Mutating a minibinder against Crb2

The target was the BRCT domain of the DNA repair protein Crb2 from Schizosaccharomyces pombe.

Target sequence: SNQLIFDDCVFAFSGPVHEDAYDRSALETVVQDHGGLVLDTGLRPLFNDPFKSKQKKLRHLKPQKRSKSWNQAFVVSDTFSRKVKYLEALAFNIPCVHPQFIKQCLKMNRVVDFSPYLL

Starting sequence of the 80-residue binder: DPYEKLTKHFKKKSDKIIKDYKDDIKADPSSKEEVEKMTKLFIEIVEIGYEIIKDKSKMLAIAHIEIIEILEKLVKNIYN

Here is the predicted structure of the unmutated complex.
């Protein structure tokens, strides 16, 4: 049986920027098979949207409640880019990581330190 | 200190993005309108990021404010 190593993880995938740099569909499937949630629309759904609130002093940017809780979020891409998902990851303090991060997690059967894979 | 490393990463990559915007304009001045659009979008994204992280790390929050100020200066000067 698949271990649910990504049970508390949310992933958003960007690119590949370079054609054939990685198989996005295969990685999305493997993440889901190991308990992870894959977002199609970027990182904003993880937080309250501050531009829908007009009370600046009471504006609260928190993780939104979900049917499945999460503790860690990642954006996956083959390279640094100026695409919106990368900019959001950078500014929201969410790691944007090379696909090898996922492969290493599977090899080690746990969520490894993302630092070596930061783009 | 995880926030120190993340702050350095944020500043390094943000500086690279800003340099790339300036280089785009130098290489092709007709790109000014698109660079202005993207710079304003990045400001919005960093403002959202500030609200997410401000209660977590003072160092990272200050870095966000610094990057916003640089981006605002770029927008102000794009057609000068």
């Amino acid at each position: 049986s698949n271990q649910l190593i990504f049970d508390d993880c949310v992933f958003a995938f960007s690119g590949p920027v370079h054609e054939d740099a990685y198989d996005r569909s295969a990685l999305e499937t493997v993440v889901q098979d190991h308990g992870g949630l894959v977002l199609d629309t970027g990182l904003r759904p993880l937080f309250n949207d501050p531009f829908k609130s007009k009370q600046k002093k009471l504006r609260h940017l928190k993780p939104q409640k979900r049917s499945k809780s999460w503790n860690q979020a990642f954006v996956v891409s083959d390279t640094f880019s100026r695409k919106v998902k990368y900019l959001e990851a950078l500014a929201f303090n969410i790691p944007c990581v090379h696909p090898q991060f996922i492969k290493q997690c599977l090899k080690m059967n746990r969520v490894v330190d993302f630092s070596p894979y930061l783009l | 200190d995880p926030y120190e490393k993340l702050t350095k990463h944020f500043k390094k990559k943000s500086d690279k993005i800003i340099k790339d915007y300036k280089d785009d304009i130098k290489a092709d001045p007709s790109s000014k309108e698109e660079v202005e659009k993207m710079t304003k979008l990045f400001i919005e994204i960093v403002e959202i990021g500030y609200e997410i992280i401000k209660d977590k790390s003072k160092m990272l929050a200050i870095a966000h404010i610094e990057i916003i100020e640089i981006l605002e200066k770029l927008v102000k000067n794009i057609y000068n």

All structures and changes in binding described here were computed, not measured.

In the first step, D20S/M59K was predicted to boost binding over the starting design. D20, on the binder's first helix, had rested against the target's R82, and the smaller serine formed a hydrogen bond with that arginine. The binder's M38 also came against R82 as its I17 lost touch with it. Position 59, on the third helix, made no lasting contact before or after. The serine therefore seemed the likelier cause, although neither mutation was tested alone. Both were carried forward.

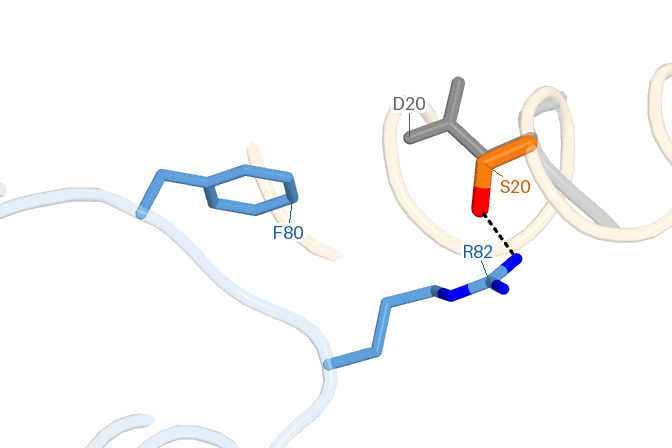
D20S is shown with the old side chain in gray, the new one in orange, and the target's F80 and R82 in blue. Throughout, dashed lines are the polar contacts of just the one model drawn; only those that persist from model to model count as bonds in the text.

With I45V/I52Q, the binder was expected to bind less tightly than the best design so far, and the pair was dropped. On the second helix, I45 had lain against the target's L87 and E88, whereas valine met L87, A91 and F92. I52 had touched the target's F47 and F92, but glutamine kept only F47. A polar amide probably suited these aromatic rings poorly, though the smaller valine may have shared the blame.

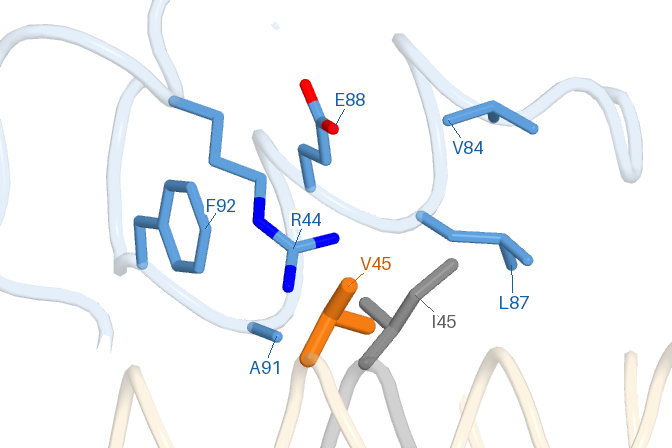
I45V is shown among the target's R44, V84, L87, E88, A91 and F92.

E34D/E47K left predicted affinity diminished versus the best design so far and was not kept. Neither second-helix position held a steady contact with the target, before or after. The binder's S20 settled against the target's R82 while its M38 lost that contact, but these shifts did not clearly explain the result.

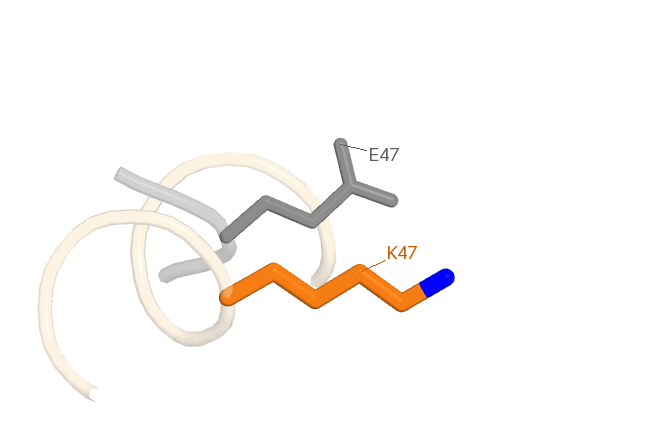
E47K is shown with no target residue near enough to be drawn.

The modelled effect of H9I/H64F on binding was a large reduction, and both histidines stayed. On the third helix, H64 had formed a hydrogen bond to the backbone of the target's A91. Phenylalanine lay against A91 but had no polar group to make that bond. On the first helix, H9 had rested on the target's L118, whereas isoleucine only grazed L90. The binder's F10 and L60 also lost contact with the target's A91 and N93, respectively. The missing hydrogen bond was a plausible cause, but its cost could not be separated from that of H9I.

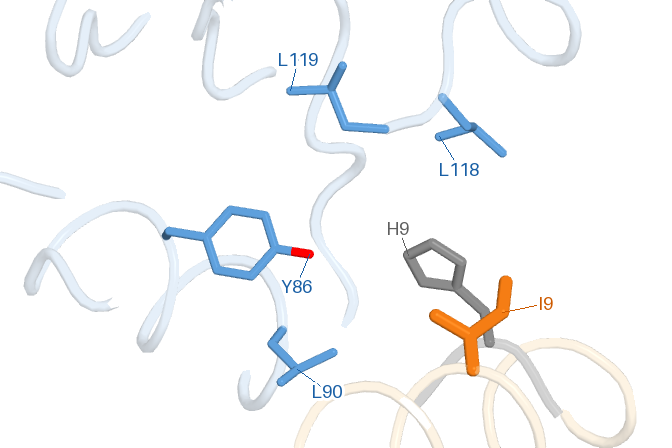
H9I is shown beside the target's Y86, L90, L118 and L119.

In this binder, M38E/L41E was predicted to boost binding slightly, and both mutations joined the best design so far. On the second helix, M38 had simply leaned on the target's R82, while glutamate formed a salt bridge with it. Position 41 only brushed the target's V84 as either residue. The binder's E44 also gained a salt bridge with the target's R44. Better pairing of charges may have supplied the gain, though neither mutation could be credited alone.

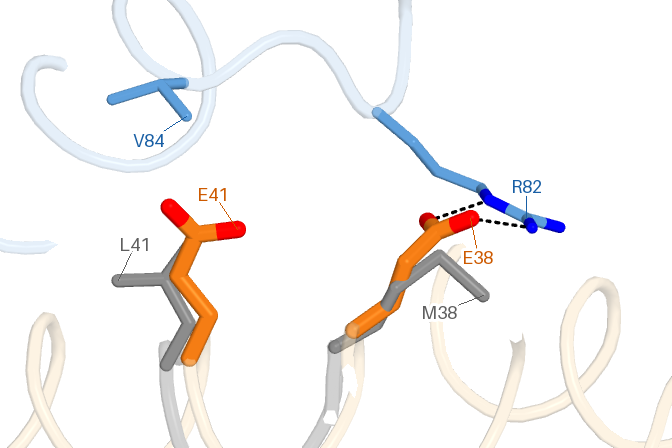
M38E/L41E is shown with the target's R82 and V84.

With H9L, the binder was expected to bind slightly more tightly, and the leucine was carried forward. It preserved the histidine's contact with the target's L118 while giving up a hydrogen bond to the backbone of L119. Nearby, the binder's L6 reached the target's I94, and its T7 formed a hydrogen bond with the target's N93. Leucine favors helices and suits a nonpolar neighbor, so it may have seated this end of the first helix a little better.

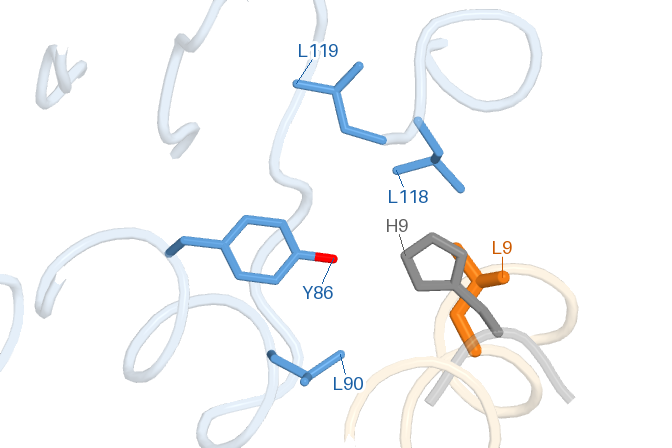
H9L is shown with the target's Y86, L90, L118 and L119.

After I17L/D24T, predicted affinity stayed about level with the best design so far, and the pair was not adopted. On the first helix, leucine kept the contacts of I17 with the target's F80 and L87 and added R82. Threonine replaced the salt bridge from D24 to the target's R82 with a hydrogen bond. Each new residue may have done much the same job as the old, or a small gain may have offset a small loss.

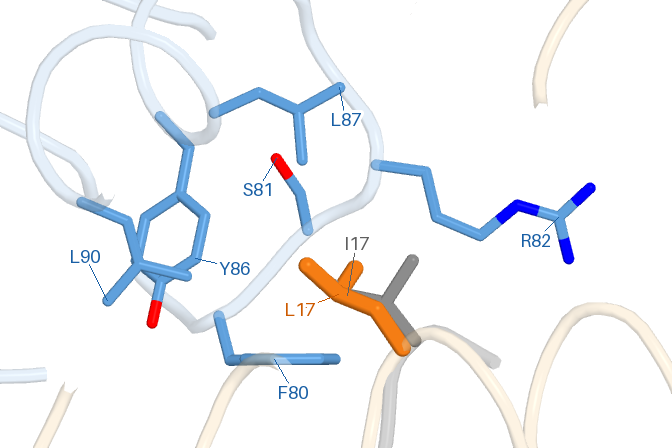
I17L is shown among the target's F80, R82, Y86, L87 and L90.

The computed effect of Y3E/E38D on binding was roughly neutral, and neither mutation was kept. Y3, near the start of the first helix, had touched the target's F114, whereas glutamate found no steady partner. Shortening E38 to aspartate broke its salt bridge and left it scarcely reaching the target's R82. The binder's L6 and I17 picked up contacts with F114 and R82, respectively, which perhaps compensated.

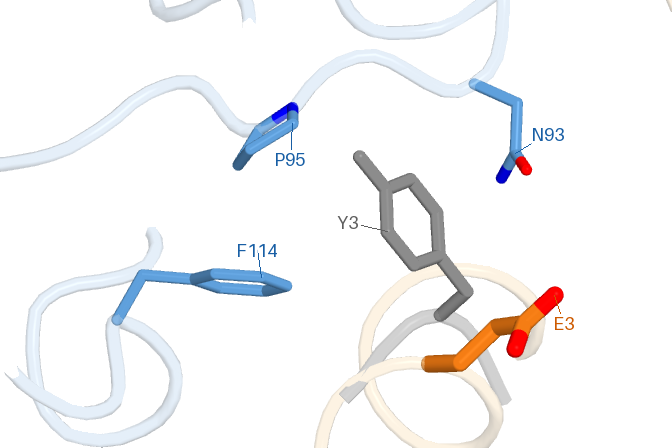
Y3E is shown near the target's N93, P95 and F114.

In this binder, L9V was not predicted to alter binding appreciably, so leucine stayed. The shorter valine lost the target's L118 and only skimmed L90 and L119. The salt bridge between the binder's E44 and the target's R44 also disappeared, among other shifts. Contact from position 9 thus seemed to matter little. Since valine and isoleucine are similarly branched, the result also hinted that H64F had been the costlier half of H9I/H64F.

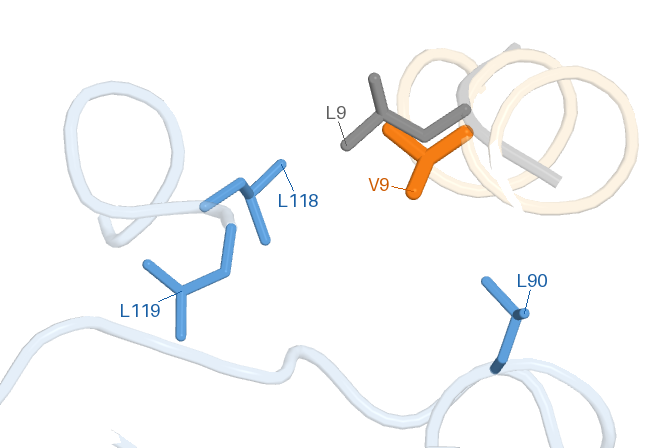
L9V is shown beside the target's L90, L118 and L119.

With L6P/K73E, the binder was expected to bind about as tightly as before, and the pair was set aside. L6 had nestled against the target's N93, I94, P95 and L118, but proline kept only N93, and the binder's P2 and Y3 left the target's F114. Position 73, on the third helix, had no steady contact either way. Proline usually disturbs a helix, but may have been tolerated so near the end of the chain. New contacts from the binder's E51 and I52 to the target's L61 may also have helped.

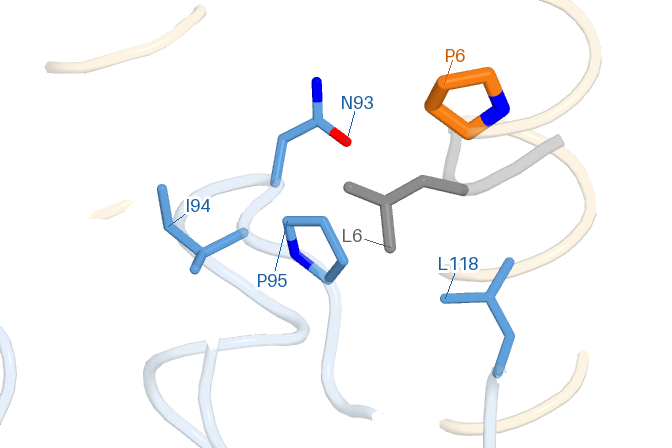
L6P is shown with the target's N93, I94, P95 and L118.

F42L left predicted affinity slightly diminished versus the best design so far and was discarded. Both side chains reached from the second helix to the target's L87. Elsewhere, the binder's E51 gained a salt bridge with the target's K56, and its L6 lost the target's L118. Leucine preserved the nonpolar character of the site, but probably filled it less fully than the broad ring had.

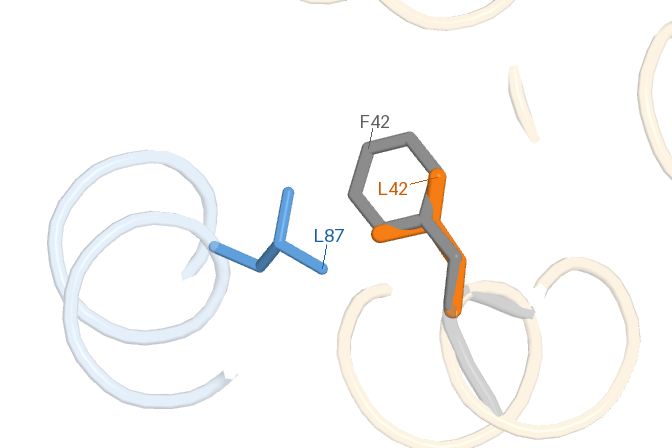
F42L is shown next to the target's L87.

The modelled effect of I17W/I52D, judged against the best design so far, was a large reduction in binding, and the pair was rejected. Tryptophan retained the target's F80 and L87 and spread onto S81, R82, K83 and Y86. Aspartate at binder position 52 kept the target's F47 but lost F92, as glutamine had. Holding a charge against aromatic rings, partly away from water, was a likely penalty, although the bulky tryptophan may also have strained the fit. A wider set of contacts did not ensure a better design.

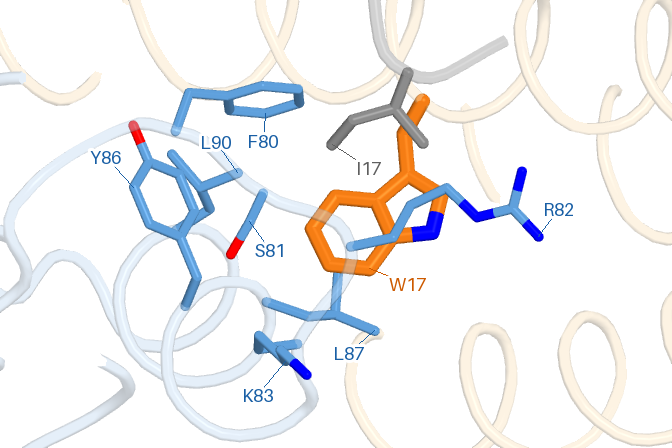
I17W is shown among the target's F80, S81, R82, K83, Y86, L87 and L90.

In the next step, K16M was predicted to leave binding essentially unaltered and was not retained. Lysine and methionine both lay against the target's F80 from the first helix. The contact presumably relied on the hydrocarbon stem of lysine, which methionine could imitate, more than on its charge.

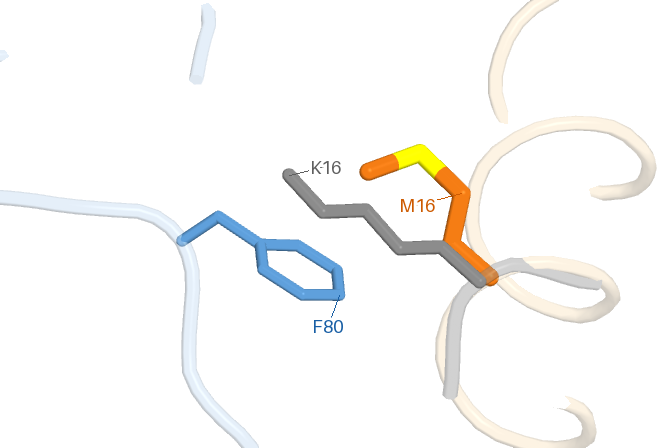
K16M is shown beside the target's F80.

With L6D, the binder was expected to bind just about as tightly, and the best design so far stood. Like proline, aspartate kept the target's N93 but lost I94, P95 and L118, and the binder's P2 and Y3 again parted from the target's F114. That two such different replacements were tolerated suggested that the tip of the first helix contributed little, despite its apparently snug fit.

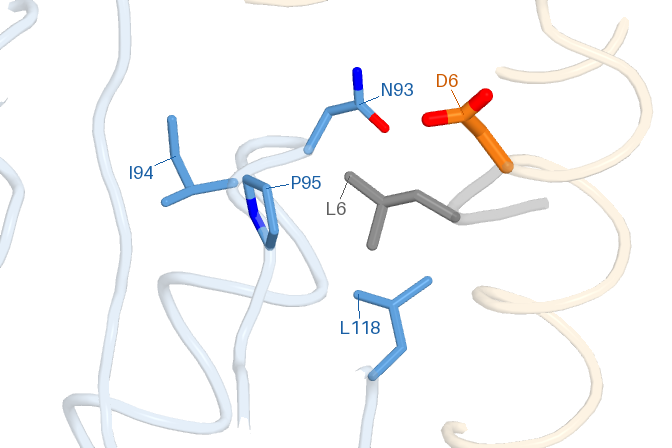
L6D is shown with the target's N93, I94, P95 and L118.

After F42W/I53Y, predicted affinity fell far below that of the best design so far, and both mutations were dropped. Tryptophan touched the target's L87, as F42 had. Further along the second helix, I53 had only grazed the target's A91, F92 and N93, whereas tyrosine pressed on F92 and N93 and formed a hydrogen bond to the backbone of F92. The binder's P2, Y3 and L6 lost contacts, but similar losses had been harmless before. The contacts did not explain the fall, though either larger ring might have crowded the interface.

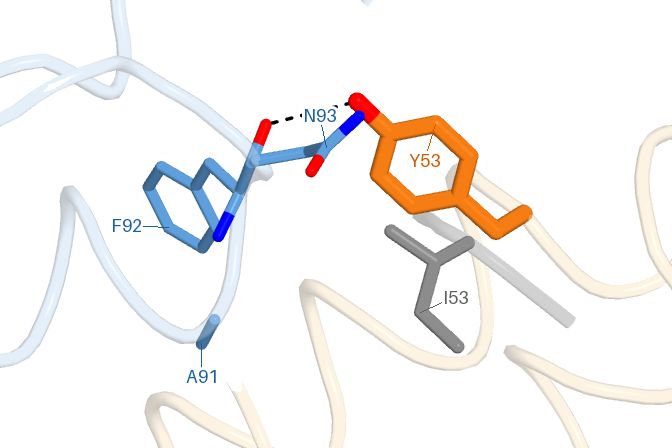
I53Y is shown beside the target's A91, F92 and N93.

The computed effect of I17V/E44Y on binding was about neutral, and the pair was not taken up. Valine still reached the target's F80 and L87. On the second helix, tyrosine exchanged the salt bridge from E44 to the target's R44 for a hydrogen bond and close contact with the same arginine. Both positions kept their partners, which may explain why so little changed.

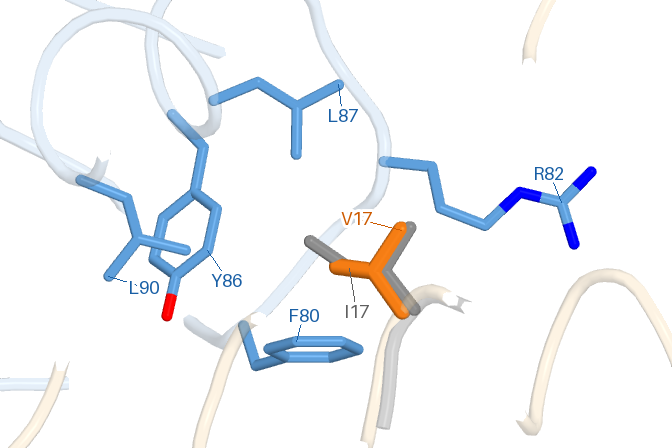
I17V is shown among the target's F80, R82, Y86, L87 and L90.

In this binder, E38Y/G49T was predicted to reduce binding greatly and was rejected. Tyrosine gave up the salt bridge from E38 and hardly reached the target's R82. G49, on the second helix, had made only glancing contact with the target's A91 and F92, and threonine pressed against both. Because loss of the same salt bridge had been tolerated in Y3E/E38D, a reasonable inference was that threonine intruded where glycine had let the helix approach closely. A penalty from the bulky tyrosine could not be excluded.

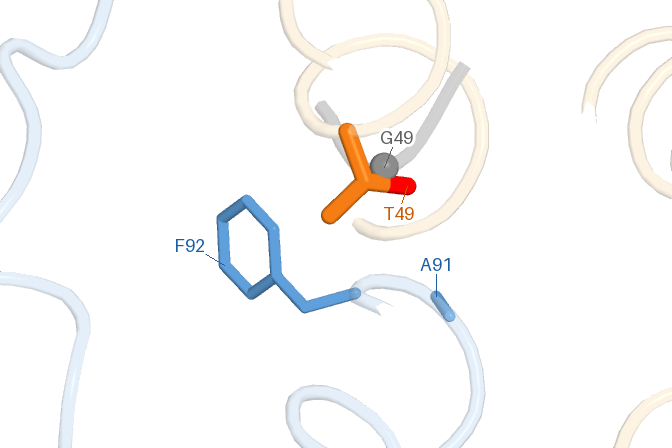
G49T is shown next to the target's A91 and F92.

The best design overall carried H9L/D20S/M38E/L41E/M59K. It was predicted to bind far better than the starting design, and its interface was modelled with confidence.

Final sequence: DPYEKLTKLFKKKSDKIIKSYKDDIKADPSSKEEVEKETKEFIEIVEIGYEIIKDKSKKLAIAHIEIIEILEKLVKNIYN

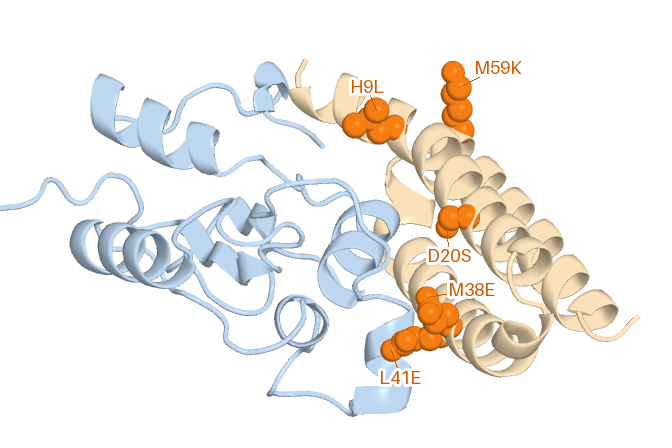
The final complex is shown with the target in pale blue, the binder in pale orange, and the side chains that differ from the start as orange spheres.

Taken together, the predictions favored a nonpolar center with polar partners for the arginines beside it. In that center, the binder's F10, I17, F42 and I45 covered the target's F80, L87, L90 and A91, while its I48 and I52 covered the patch formed by the target's F47 and F92. Medium aliphatic side chains suited binder position 17, phenylalanine was slightly preferred to leucine at 42, and leucine was slightly preferred to histidine at 9. Around the target's R82, the favored design supplied a hydrogen bond from S20 and salt bridges from D24 and E38, though each bridge appeared individually replaceable. Binder positions 3, 6, 16 and 44 tolerated the changes tried.

The predictions also favored keeping the binder's I52 nonpolar, its G49 small, and its H64 able to form a hydrogen bond to the backbone of the target's A91. They argued against polar or charged residues at 52, added bulk at 42, 49 or 53, and a purely nonpolar ring at 64, with the caution that each of these warnings came from mutations made in pairs.